The target was the DNA binding HTH domain-containing protein from Streptomyces griseoruber.

Target sequence: MPSEDIRELVTALAPRPAPGQPPLTWTLDALRALERHPWAGNVTELAHLVRALAEHRRATGPVRRAELPDPVREGPASRPLSPTEHAERAAILEALHAHGGNRARTAAALGIARATLYRKLRGYRV

Starting minibinder sequence: DIDEIFEKYERKFRRLFRRFARFRRRLRRRRGGESEEEVEEAIDEYYDELWNIYIDMMQELAENPDFDGRDERRWDRMYERWLERLERLDKAL

The predicted pose of the binder on its target:
């Protein structure tokens, strides 16, 4: 995924804010960190990060670099995933998207136990 | 200050676990008071809250300049302990 598209993509991928809430915005430092991350060449991974921030974020103001998950925040120094692990992570992200982020429905659709999904979400830094 | 963050979130996980334990005891006593769907949805909410606590903790740790890989592993182990405890209680019935 070309890095120059990231800024446009995060704007397009952000869920519409609830009435009376400001739209999700980003510091330049956070945008640079997003741009450096390889995103495994797919928009779904970025969309899940953006949605997770929009749904779970408690801080006010622009999203700062420190709020990003470690692999994105620190750059590509994180442990590389095997091809099998990349495929599994992508499948989880795709299923989350298909079910609107509903983790219980995602686990059911993937045929795995609830607790197993929550372990995979941690392990893949979803 | 890192230790204070860990103590704070340990308390949050403990409170969640106590609430779940009380919920499970209530289900045993009432025997089919709620539909299976209602029970599963309630359980889902406890797991979701566990994840939210984990994410909130990461956000707070990430803002601390002293946070490092050792603390990251400690954070992950803490999450796994509480997830395992929740899962064991979930499966006890």
């Amino acid at each position: 995924m070309p890095s120059e598209d990231i800024r446009e993509l995060v704007t397009a991928l952000a869920p519409r804010p609830a009435p009376g809430q400001p739209p999700l915005t980003w510091t330049l430092d956070a945008l640079r960190a997003l741009e450096r991350h390889p995103w495994a060449g797919n928009v779904t991974e970025l969309a899940h990060l953006v949605r997770a921030l929009a749904e779970h974020r408690r801080a006010t103001g622009p999203v700062r670099r420190a709020e990003l998950p470690d692999p994105v925040r620190e750059g590509p120094a994180s442990r590389p995933l095997s091809p099998t692990e990349h495929a599994e992570r992508a499948a989880i992200l795709e299923a989350l998207h298909a079910h609107g982020g509903n983790r219980a429905r995602t686990a059911a659709a993937l045929g795995i136990a609830r607790a197993t999904l929550y372990r995979k979400l941690r392990g893949y830094r979803v | 200050d890192i230790d204070e963050i860990f103590e704070k979130y340990e308390r949050k996980f403990r409170r969640l676990f106590r609430r779940f334990a009380r919920f499970r005891r209530r289900l045993r006593r009432r025997r089919g008071g709620e539909s299976e769907e209602e029970v599963e949805e309630a359980i889902d909410e406890y797991y979701d809250e566990l994840w939210n606590i984990y994410i909130d903790m990461m956000q707070e740790l990430a803002e601390n300049p002293d946070f490092d890989g050792r603390d990251e592993r400690r954070w992950d182990r803490m999450y796994e302990r509480w997830l395992e405890r929740l899962e064991r209680l979930d499966k006890a019935l």

Nothing was tested at the bench; all structures and effects on binding were predicted by a model.

With the binder swaps Y to R at position 54, E to S at 72, E to F at 80 and D to M at 90, binding was predicted to be far poorer. The mutant could not be placed reliably on the target. The original residues had all made salt bridges or hydrogen bonds to target arginines (R114, R119, R122, R125), so removing three acids while adding a positive charge probably suited this basic surface badly.

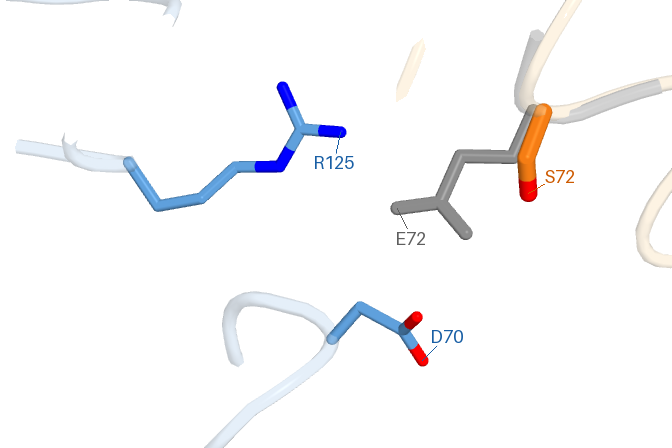
E to S at 72, overlaid on the parent's pose near target D70 and R125, with the old side chain gray, the new orange and target residues blue. Each close-up shows one of several predicted models, with close polar atoms joined by dashes; the discussion ignores those that don't recur across predictions.

Swapping Y to E at position 47 produced much weaker predicted binding, with no dependable pose. The tyrosine, on the binder's second helix, had lain against target R114, A115 and Y118. Even beside an arginine, an acid apparently could not replace that broad aromatic surface.

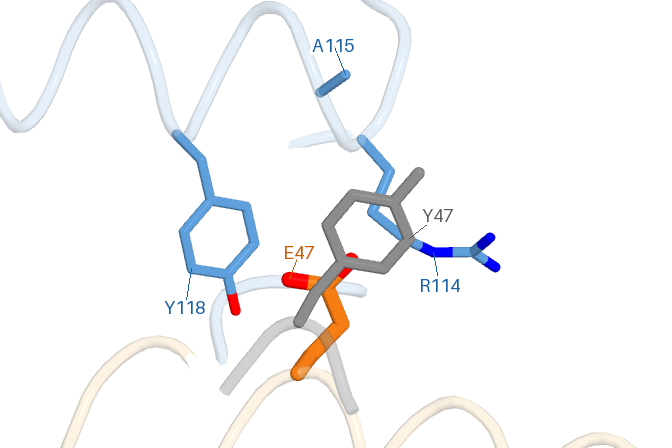
Y to E at 47, overlaid on the parent's pose beside target R114, A115 and Y118.

The modelled effect of M to R at position 58 was positive, and this mutant became the parent. The methionine had made no lasting contact, whereas the arginine hydrogen-bonded to the backbone of target L68. That bond may have outweighed repulsion from nearby target R73.

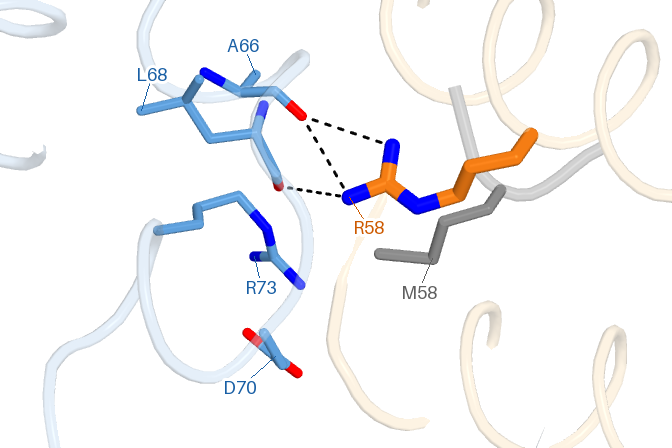
M to R at 58, with target A66, L68, D70 and R73.

W to A at position 75 with Y to F at 79 probably left the binder holding the target more tightly, and both were kept. On the third helix, the tryptophan had only grazed target R125, and the alanine made no steady contact. F79 gave up the tyrosine's hydrogen bond to the backbone of target Y118 but packed against that residue and R122, suggesting that the ring mattered more than the hydroxyl. Binder Q59 also gained contacts with target R57 and E67, while binder R58 came near target R125.

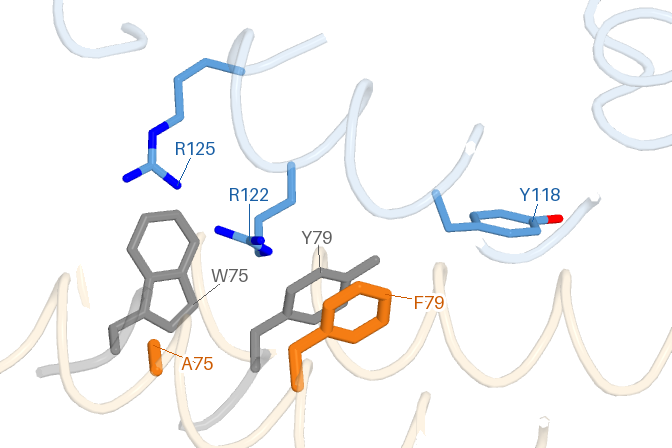
Y to F at 79 and W to A at 75, with target Y118, R122 and R125.

Together, V to I at position 39, D to E at 48, D to E at 56 and Q to E at 59 were predicted to be neutral, so the parent stayed. Position 39 remained out of contact, and E48 kept the salt bridge to target R103 while adding a hydrogen bond to Y118. In a shifted pose, binder E56 lost the aspartate's bonds to target H56 and R58, and E59 left target R57 and E67. Gains and losses may have cancelled.

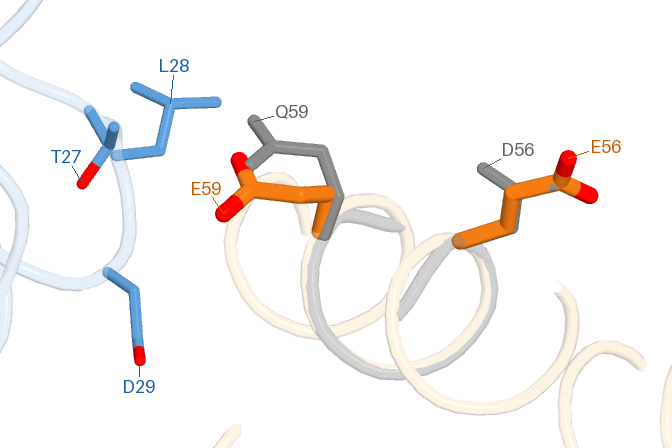
Q to E at 59 and D to E at 56 near target T27, L28 and D29, with the parent overlaid on the new pose.

With D to E at position 48 and N to Q at 52, expected binding was comparable, and neither was adopted. The longer acid again bonded to target R103 and Y118. Q52 lost the asparagine's faint contacts with target H56 and R103, and binder I55 and Q59 also lost contacts, perhaps offsetting any benefit.

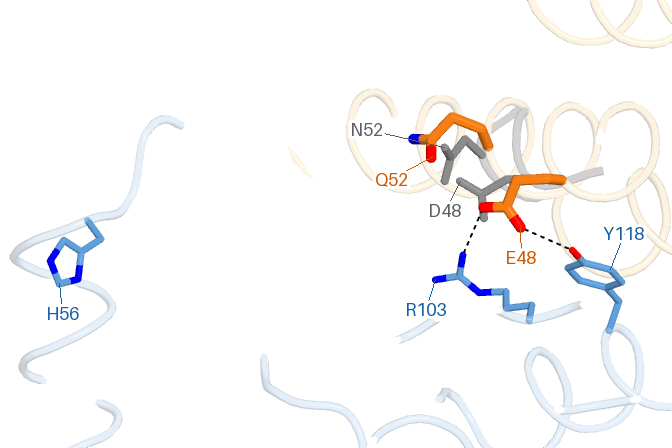
D to E at 48 and N to Q at 52, with target H56, R103 and Y118.

I to T at position 43 with E to R at 63 left predicted binding essentially unaltered, and the parent stood. Threonine packed against target R114 as isoleucine had. Binder R63 lost the glutamate's hydrogen bond to the backbone of target A59, but also removed an acid from beside target E67, possibly an even trade.

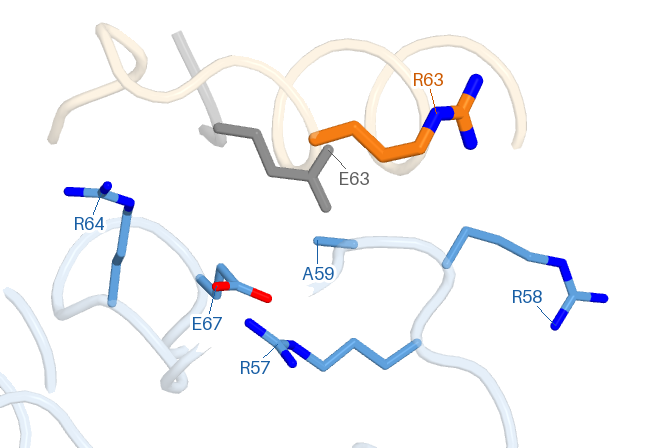
E to R at 63, with target R57, R58, A59, R64 and E67.

The computed effect of E to N at position 40, D to E at 48, L to I at 89 and D to E at 90 was positive, and all four were carried forward. N40 replaced a salt bridge to target R114 with hydrogen bonding, including through the backbone. E90 retained its salt bridge to that arginine, and position 89 stayed off the interface. E48 added packing on target R103 and a hydrogen bond to Y118, but it had appeared in two neutral mutants, so no single swap could be credited.

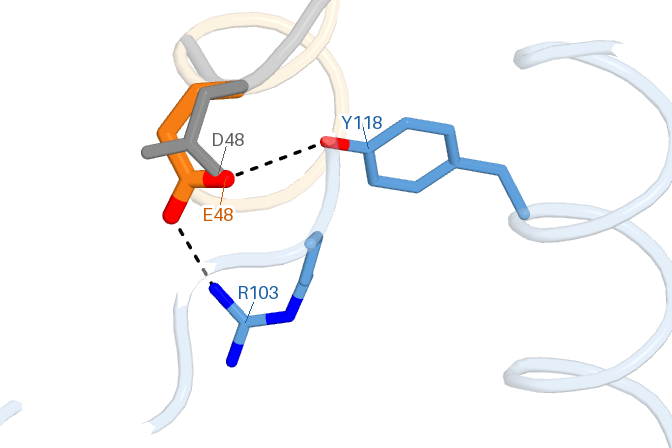
D to E at 48, with target R103 and Y118.

Swapping I to Q at position 43, D to S at 44, Y to L at 47 and Q to E at 59 probably loosened binding, and the parent was retained. Q43 and S44 hydrogen-bonded to target R114 in place of packing and a salt bridge. L47 still touched target R114 and Y118 but no longer A115, and E59 left target R57 and E67 as the pose moved. Thinner packing around R114 was a plausible cause.

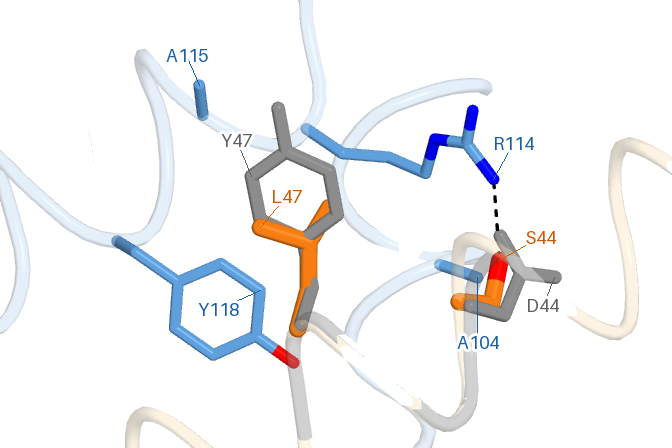
Y to L at 47 and D to S at 44 near target A104, R114, A115 and Y118, with the parent overlaid on the new pose.

E to Q at both positions 48 and 80 was predicted to be unfavorable. Q48 kept only a hydrogen bond to target R103, Q80 merely brushed target R119 and R122, and the pose shifted. Since glutamine is about the size of glutamate, the lost salt bridges were the likely explanation.

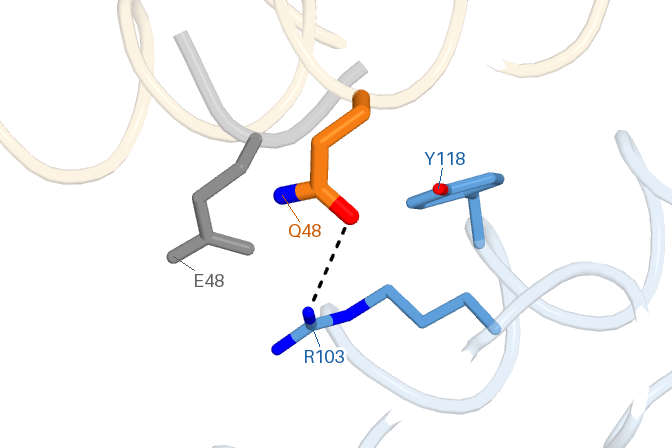
E to Q at 48, with target R103 and Y118.

With Y to E at position 9, I to T at 55, E to Q at 63 and F to W at 79, modelled binding was far poorer. Position 9 had been marginal, but T55 lost the packing on target H56, and Q63 the hydrogen bonds to target A59 and R64. W79 still met target Y118 and R122, yet the pose moved and binder W51 came off R122. The larger ring may have crowded this patch, though it was not tried alone.

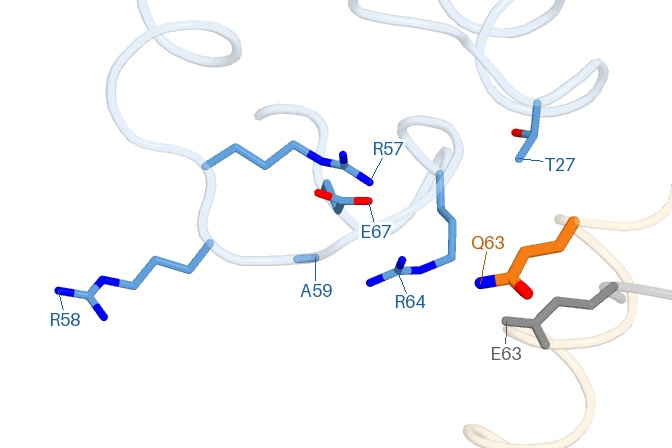
E to Q at 63, with target T27, R57, R58, A59, R64 and E67.

E to D at position 60 produced little change in predicted binding and was not kept. The aspartate formed a salt bridge with target R58, which the glutamate had hardly reached. An exposed ion pair with a loop residue may be worth little.

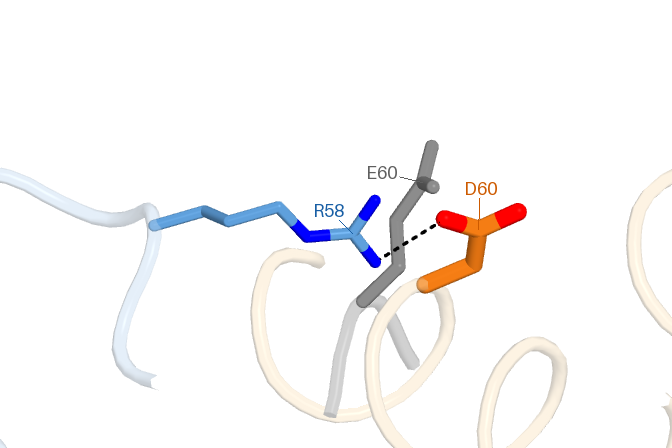
E to D at 60, with target R58.

The predicted effect of D to M at position 44, E to A at 80, L to Y at 83 and E to N at 84 was strongly negative, and no reliable pose emerged. Binder E84 had been peripheral, but D44 and E80 had supplied salt bridges to target R114, R119 and R122. L83 had nestled against target A115, Y118 and R119, where tyrosine may have been too bulky.

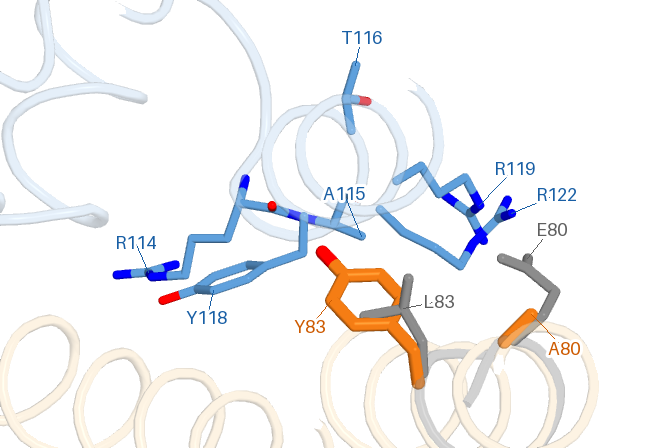
L to Y at 83 and E to A at 80, overlaid on the parent's pose near target R114, A115, Y118, R119 and R122.

I to A at position 55 probably left the binder less tightly bound. Alanine still touched target H56, and binder Q59 and E63 even gained contacts. The contacts alone did not explain the loss, though a methyl group would cover less of the histidine ring.

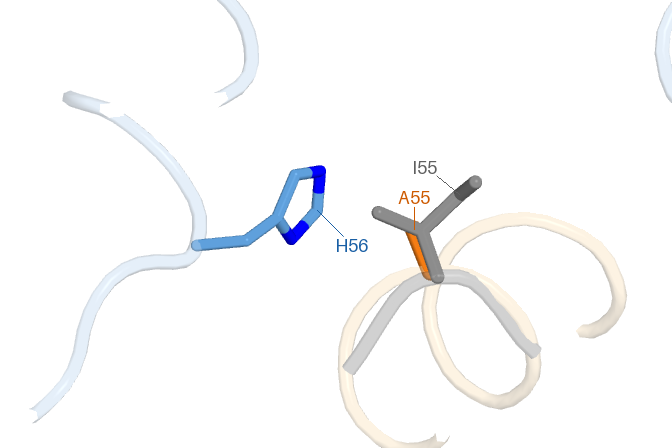
I to A at 55, with target H56.

D to V at position 76 was computed to be unfavorable. Valine kept the packing on target R122 but could not form the salt bridge to R125. Binder Y54 and E72 also lost contacts with that arginine, suggesting that the acid had helped hold it in place.

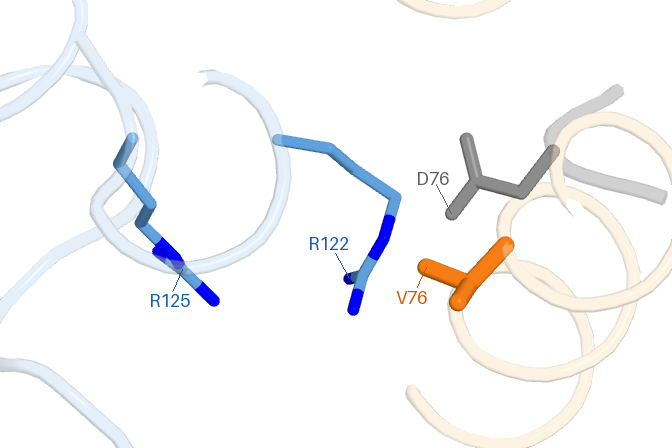
D to V at 76, with target R122 and R125.

With Y to R at position 47, R to E at 58, E to D at 63 and F to K at 79, binding was expected to be far poorer. No trustworthy pose was found. Two rings that had packed on target Y118 became positive side chains amid target arginines, a likely cause, although the other two swaps could not be cleared.

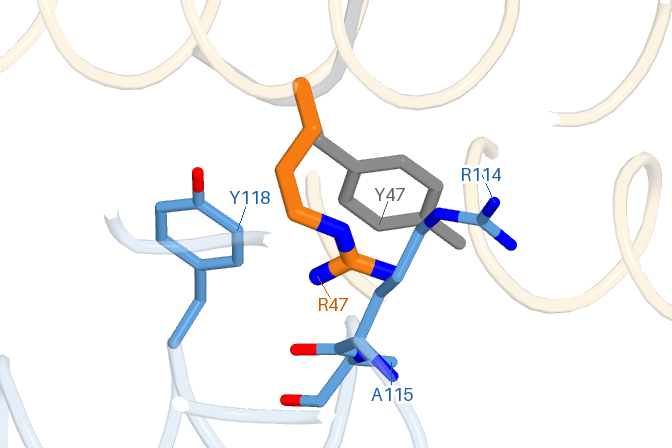
Y to R at 47, overlaid on the parent's pose beside target R114, A115 and Y118.

Y to F at position 9, R to H at 58, E to G at 72 and D to E at 76 produced much weaker predicted binding. In a shifted pose, F9 made no steady contact, H58 hydrogen-bonded to target E74, and E76 preserved the aspartate's contacts. G72 lost the salt bridges to target R73 and R125, which, with glycine's tendency to destabilize helices, may have driven the decline.

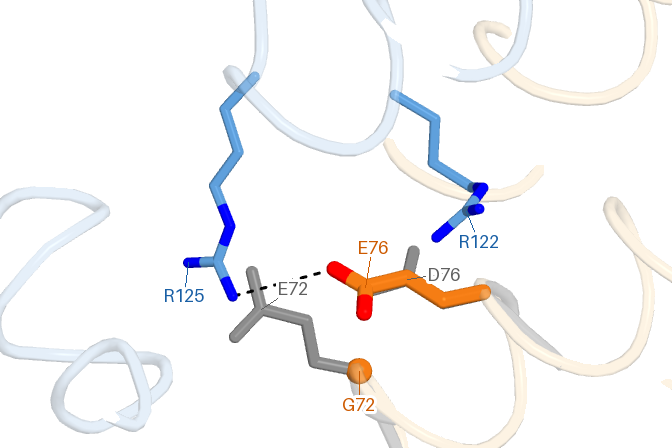
D to E at 76 and E to G at 72 near target R122 and R125, with the parent overlaid on the new pose.

The modelled effect of N to R at position 52 was neutral, and the parent was kept. The asparagine had rested against target H56 and the arginine made no lasting contact, so this interaction appeared dispensable.

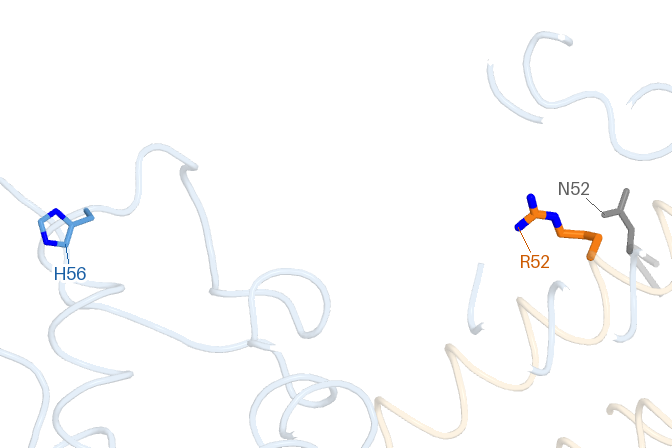
N to R at 52, with target H56.

The best design carried N40, E48, R58, A75, F79, I89 and E90. It had a confidently modelled interface and was predicted to bind far better than the starting design.

Final sequence: DIDEIFEKYERKFRRLFRRFARFRRRLRRRRGGESEEEVNEAIDEYYEELWNIYIDMRQELAENPDFDGRDERRADRMFERWLERLERIEKAL

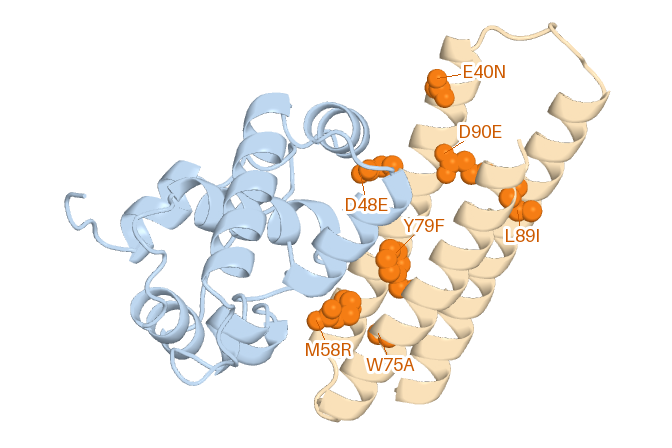
The final complex, with the target pale blue, the binder pale orange and changed side chains as orange spheres.

Overall, the predictions favored a hydrophobic patch ringed by acids. Binder Y47, W51, F79 and L83 packed around target Y118, with the clearest evidence for an aromatic at 47; W51 was never varied. Isoleucine was preferred to alanine at 55, against target H56, and arginine to methionine at 58, although its initial backbone hydrogen bond did not persist.

Acids were favored facing the target's arginines: binder 48 opposite R103, 80 opposite R119 and R122, and 72 and 76 opposite R125, where Y54 also hydrogen-bonded. Acids at binder 44 and 90 paired with target R114, and E87 with R119. Only 76 among these was tested alone. Positions 52 and 60 appeared permissive. The predictions argued against neutralizing the bridging acids around the patch, putting charge at 47 and, less certainly, placing charged or bulkier residues at 79 or a bulkier one at 83.